The binder covers a patch of the DUF6881 domain-containing protein from Archangiaceae that is made mostly of loops, with contributions from strands and a helical segment. Aliphatic and aromatic side chains share this surface with polar and charged ones.

Target sequence: MRYSAVRWLHPGQDFPVLLLSEHDDAGWEQRKVDVYRDGRVGFADAQEAHETQLACVRIPGLDDVAKEMAFDPTVLTREEFEHHWARRKSGGTDYWKSVLRSHGRTPGP

The binder is an antibody Fv with the starting sequence: VH: QVQLVQSGAEVKKPGASVKVSCKAFGYDFTLSIIHWVRQAPGQGLEWVGWIDARYGDTRYAQKFQGRVTMTRDTSISTAYMELSRLRSDDTAVYYCARLLVLDPSEYLDYWGQGTMVTVSS VL: DIQMTQSPSSVSASVGDRVTIACQASQSIKKYLNWYQQRPGKAPQLLIYKASVLESGVPSRFSGSGSGTDFTLTINSLQPEDFATYYCQQFYRTTATFGGGTKLEIK

Heavy- and light-chain residues carry the prefixes H: and L:, target residues carry none, and numbering is sequential along each chain. All structures and binding effects described here are computed rather than measured. Each candidate is compared with the parent sequence, meaning the best design up to that point.

## Candidate 1: H:Y55L

Relative to the parent sequence, H:Y55L is predicted to bind worse. The tyrosine, in CDR-H2, lies against target R58, whereas the leucine variant cannot be placed reliably on the target. An aromatic ring offers arginine a flat face that leucine lacks, which may explain the loss. Tyrosine stays.

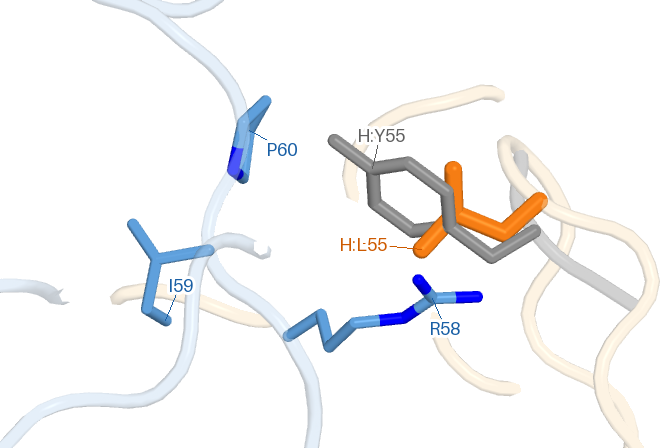
H:Y55L beside target R58, I59 and P60, with the old side chain in gray, the new one in orange and target residues in blue. Each close-up shows one of several predicted models, with close polar atoms joined by dashes; only those that persist from model to model count as bonds in the text.

## Candidate 2: H:Y55N

For the binder carrying H:Y55N, predicted association is strongly disfavored relative to the parent sequence. Again, no dependable binding geometry emerges. Small, polar asparagine probably replaces even less of the tyrosine's packing against R58 than leucine does, and it is set aside.

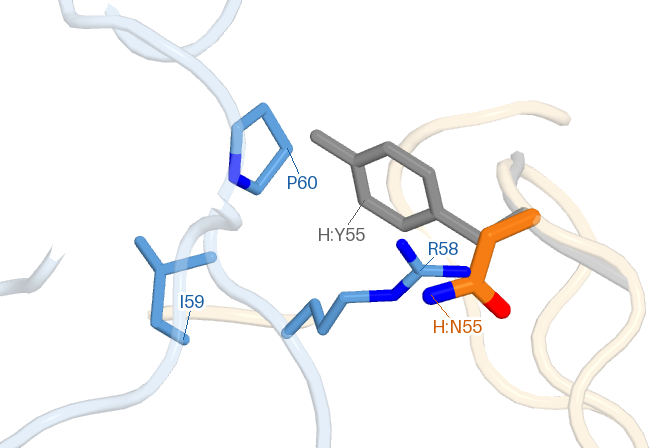
H:Y55N laid onto the earlier design's pose, with target R58, I59 and P60.

## Candidate 3: H:I33L

With H:I33L, the modelled interface is about as favorable as that of the parent sequence. Either isomer at this CDR-H1 position rests on target V57. Elsewhere, H:L100 loses its packing with F71, H:P104 its packing with P16, and L:Y32 its hydrogen bond to the T52 backbone, without evident cost. The parent keeps isoleucine.

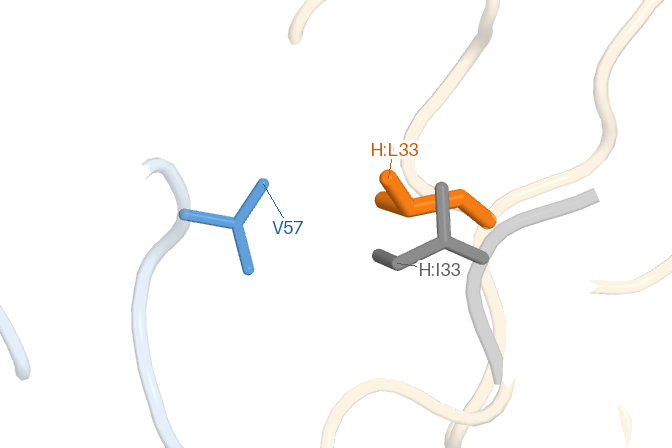
H:I33L beside target V57.

## Candidate 4: H:I33E

Compared with the parent sequence, H:I33E is expected to bind far worse. Isoleucine meets V57, but the glutamate variant's placement is uncertain. Since leucine is tolerated, the likely problem is burying a charge against a nonpolar side chain. The mutation is dropped.

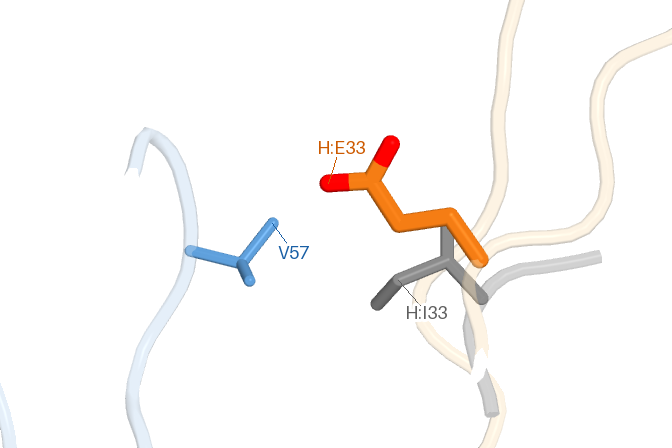
H:I33E with target V57.

## Candidate 5: H:L100I

For H:L100I, computed association is on par with the parent sequence. Leucine in CDR-H3 packs against target F71; isoleucine only grazes it, while neighboring H:V101 gains contact with V57. The two changes may offset each other, and leucine is retained.

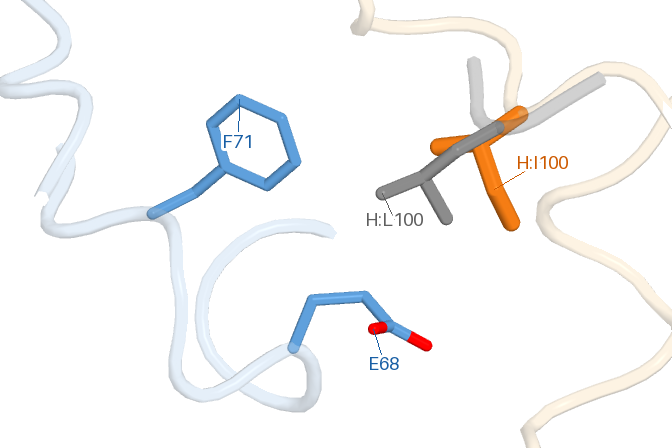
H:L100I near target E68 and F71.

## Candidate 6: H:Y55W

The interface predicted for H:Y55W is less favorable than that of the parent sequence. No trustworthy model shows whether tryptophan preserves the contact with R58. Taken with leucine and asparagine, the result suggests that aromaticity alone is insufficient and that tyrosine's size or hydroxyl also matters. The parent is unchanged.

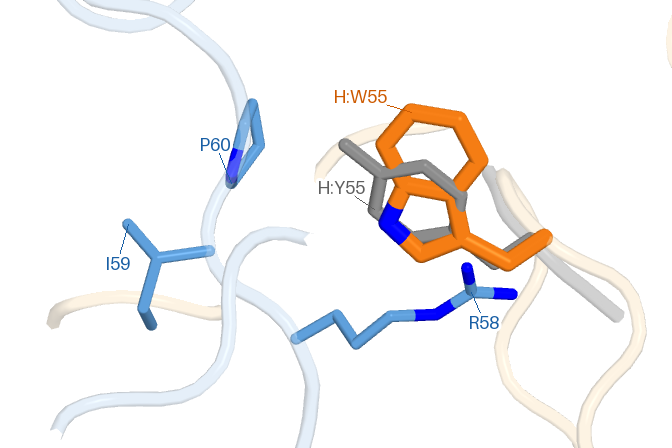
H:Y55W with target R58, I59 and P60.

## Candidate 7: H:D28T

Relative to the parent sequence, H:D28T is predicted to bind better. Aspartate in CDR-H1 only brushes target K67, and threonine lightly touches K67 and E68. Meanwhile, H:L31 gains packing with V65 and H:R54 loses packing with D64. Such faint direct contacts do not settle the cause, but removing a negative charge near acidic E68 plausibly relieves repulsion. The mutation joins the parent sequence.

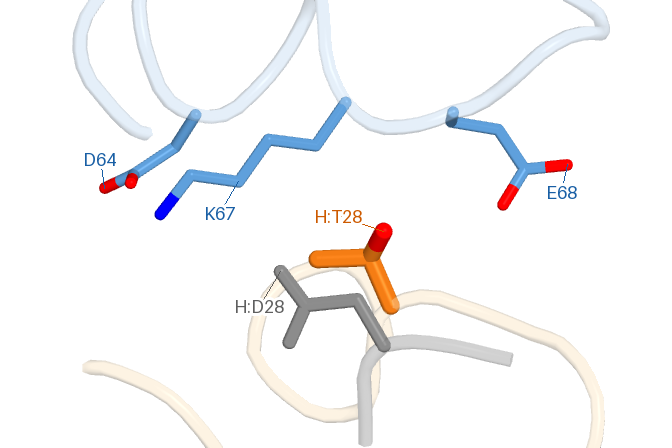
H:D28T near target D64, K67 and E68.

## Candidate 8: L:K50W

With L:K50W, modelled association is disfavored relative to the parent sequence. In the current parent, this CDR-L2 lysine makes glancing contact with target Y36 and E51. Tryptophan skims those residues and D14 without packing firmly. It probably gives up a useful positive charge in an acidic neighborhood for little return, so lysine stays.

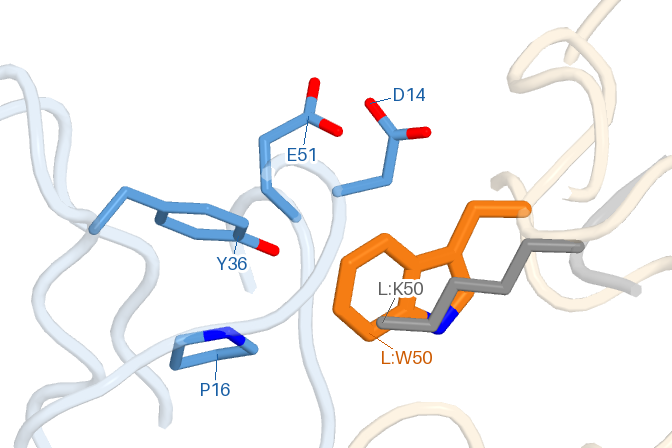
L:K50W among target D14, P16, Y36 and E51.

## Candidate 9: L:V53S

The computed interface for L:V53S improves on that of the parent sequence. Valine, also in CDR-L2, presses against target D14, whereas serine forms a hydrogen bond with it. A hydroxyl is a more natural partner for a carboxylate than methyl groups are, which likely accounts for the gain. L:V53S is carried forward with H:D28T.

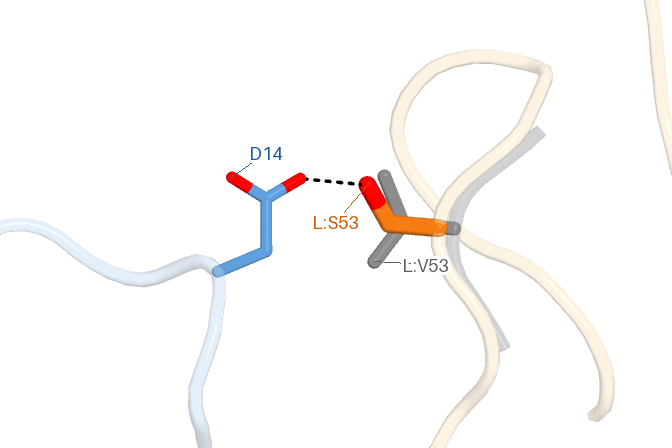
L:V53S beside target D14.

## Candidate 10: H:L102I

Against the parent sequence, H:L102I is expected to bind worse. This CDR-H3 leucine contacts a hydrophobic cluster of target I59, V65 and F71, of which isoleucine retains only F71. H:P104 gains packing with target L19, but the contact of H:Y55 with P60 and the hydrogen bond from L:S53 to D14 disappear. Branching closer to the backbone appears to fit the cluster poorly, and leucine is kept.

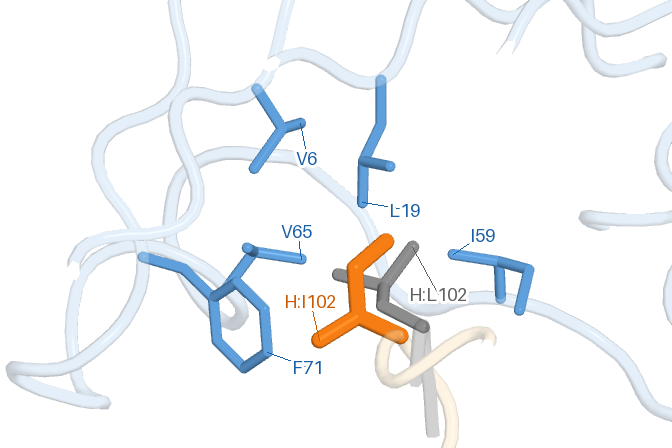
H:L102I among target V6, L19, I59, V65 and F71.

## Candidate 11: H:L102K

For the binder carrying H:L102K, predicted association is strongly disfavored relative to the parent sequence. The complex is too uncertain to show what replaces leucine's contacts with I59, V65 and F71. Lysine changes the shape and also brings a charge to a nonpolar cluster, probably explaining why it fares worse than isoleucine. It is not adopted.

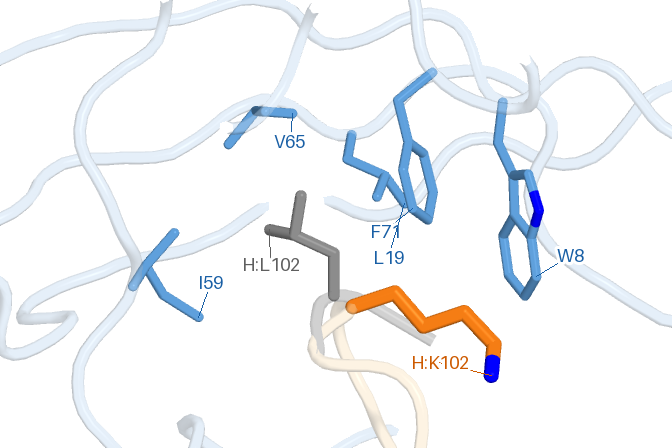
H:L102K with target W8, L19, I59, V65 and F71.

## Candidate 12: L:T94V

The modelled interface for L:T94V roughly equals that of the parent sequence. Threonine and valine have similar shapes, and both sit against target C56 from this CDR-L3 position. The hydroxyl seems to matter little here. Threonine remains.

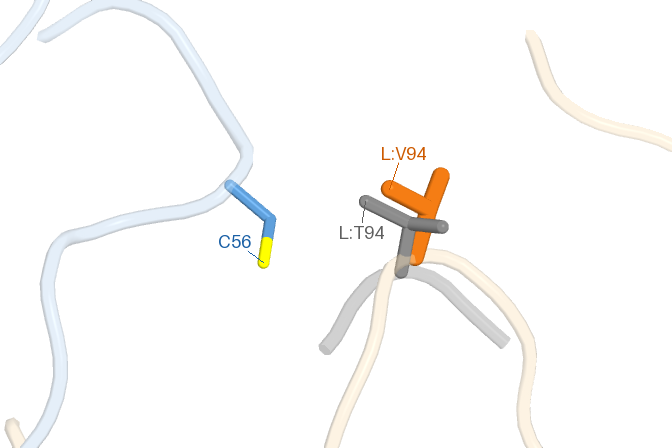
L:T94V beside target C56.

## Candidate 13: H:E106R

Relative to the parent sequence, H:E106R is predicted to bind far better. Glutamate in CDR-H3 packs against target Q53 and hydrogen-bonds to it. Arginine preserves those interactions, adds packing with C56 and donates a hydrogen bond to the backbone of target L54. Its long side chain and guanidinium group seem well suited to this loop, since glutamate's carboxylate cannot donate to a backbone carbonyl.

Elsewhere, H:T28 gains a hydrogen bond to the E68 backbone and H:V101 gains packing with I59. H:L100 loses its packing with F71, L:T94 its packing with C56, and L:F91 its backbone hydrogen bond to Q53. The benefit may therefore partly reflect a wider adjustment of the interface. H:E106R enters the parent sequence.

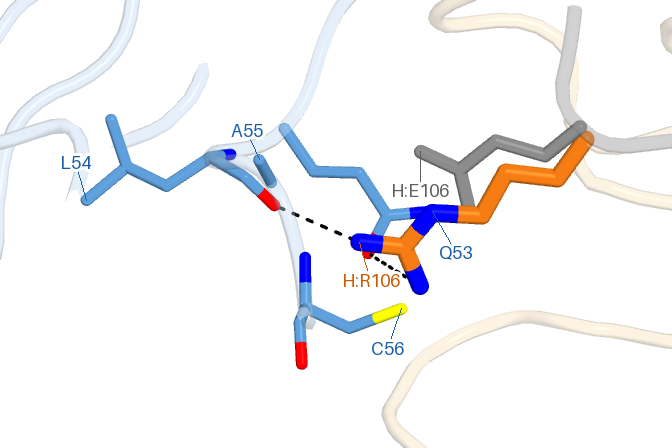
H:E106R alongside target Q53, L54, A55 and C56.

## Candidate 14: H:D103L

With H:D103L, computed association is disfavored relative to the parent sequence. Aspartate in CDR-H3 lies against target W8. Leucine reaches both W8 and F71, and H:L100 regains F71, but H:V101 loses its packing with V57 and L:Y49 its hydrogen bond to the D14 backbone. The added hydrophobic contact apparently fails to repay what is lost, so aspartate stays.

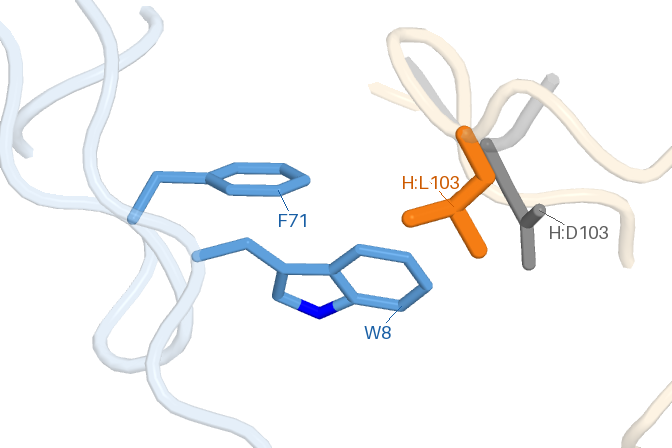
H:D103L beside target W8 and F71.

## Candidate 15: H:D103P

The interface predicted for H:D103P is much less favorable than that of the parent sequence. Proline also adds F71 to the existing W8 contact. H:Y55 gains packing with I59 and a hydrogen bond to its backbone, and H:V101 reaches P60. However, H:T28 loses its hydrogen bonds to the K67 and E68 backbone, and H:D52 its packing with V57. Both replacements remove aspartate's polar group, and proline may additionally distort the loop by restricting its backbone. It is not carried forward.

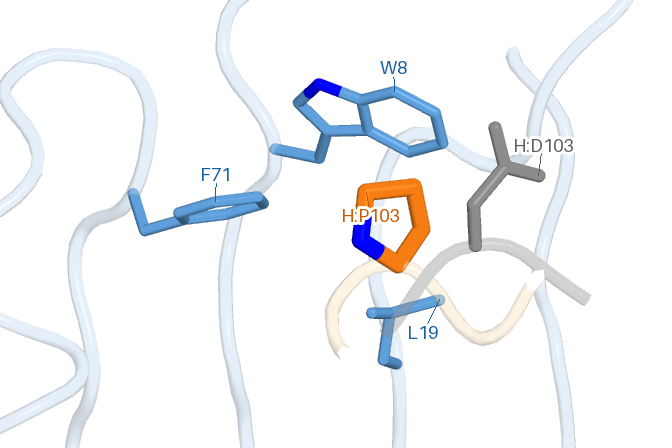
H:D103P with target W8, L19 and F71.

## The resulting design

The best design is candidate 13, which combines H:D28T/H:E106R/L:V53S and is predicted to bind far better than the starting Fv, with a confidently modelled interface.

Final sequence: VH: QVQLVQSGAEVKKPGASVKVSCKAFGYTFTLSIIHWVRQAPGQGLEWVGWIDARYGDTRYAQKFQGRVTMTRDTSISTAYMELSRLRSDDTAVYYCARLLVLDPSRYLDYWGQGTMVTVSS VL: DIQMTQSPSSVSASVGDRVTIACQASQSIKKYLNWYQQRPGKAPQLLIYKASSLESGVPSRFSGSGSGTDFTLTINSLQPEDFATYYCQQFYRTTATFGGGTKLEIK

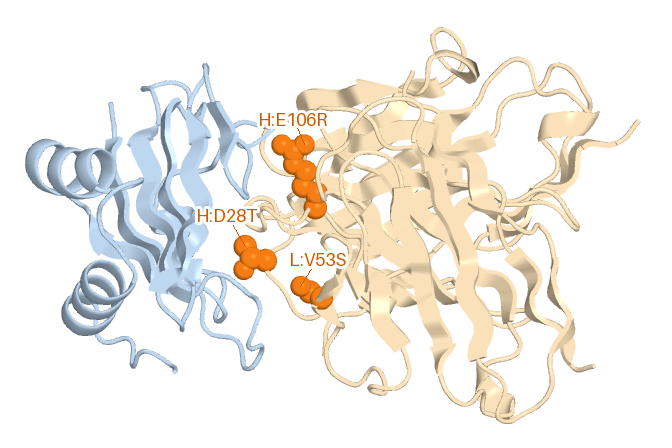
The whole final complex, with the target in pale blue, the binder in pale orange and the side chains changed by H:D28T/H:E106R/L:V53S as orange spheres.

## What the target asks of a binder

The predictions favor well-fitted nonpolar side chains over the target's hydrophobic surface: leucine at H:102 against I59, V65 and F71, and isoleucine or leucine at H:33 against V57. Tyrosine is preferred at H:55, beside R58 and P60, and aspartate at H:103, beside W8. H:100 and L:94 tolerate the conservative exchanges tried.

Around these contacts, the models favor hydrogen-bond donors: arginine at H:106 for Q53 and the backbone of target L54, serine at L:53 for D14, threonine at H:28 for E68 and the adjoining backbone, and lysine at L:50 for Y36 and the E51 backbone.

They disfavor the charges tried at H:33 and H:102, tryptophan at H:55 or L:50, leucine or asparagine at H:55, isoleucine at H:102, and leucine or especially proline at H:103. On this surface, predicted binding benefits more from matching shape and polarity than from simply adding hydrophobic bulk.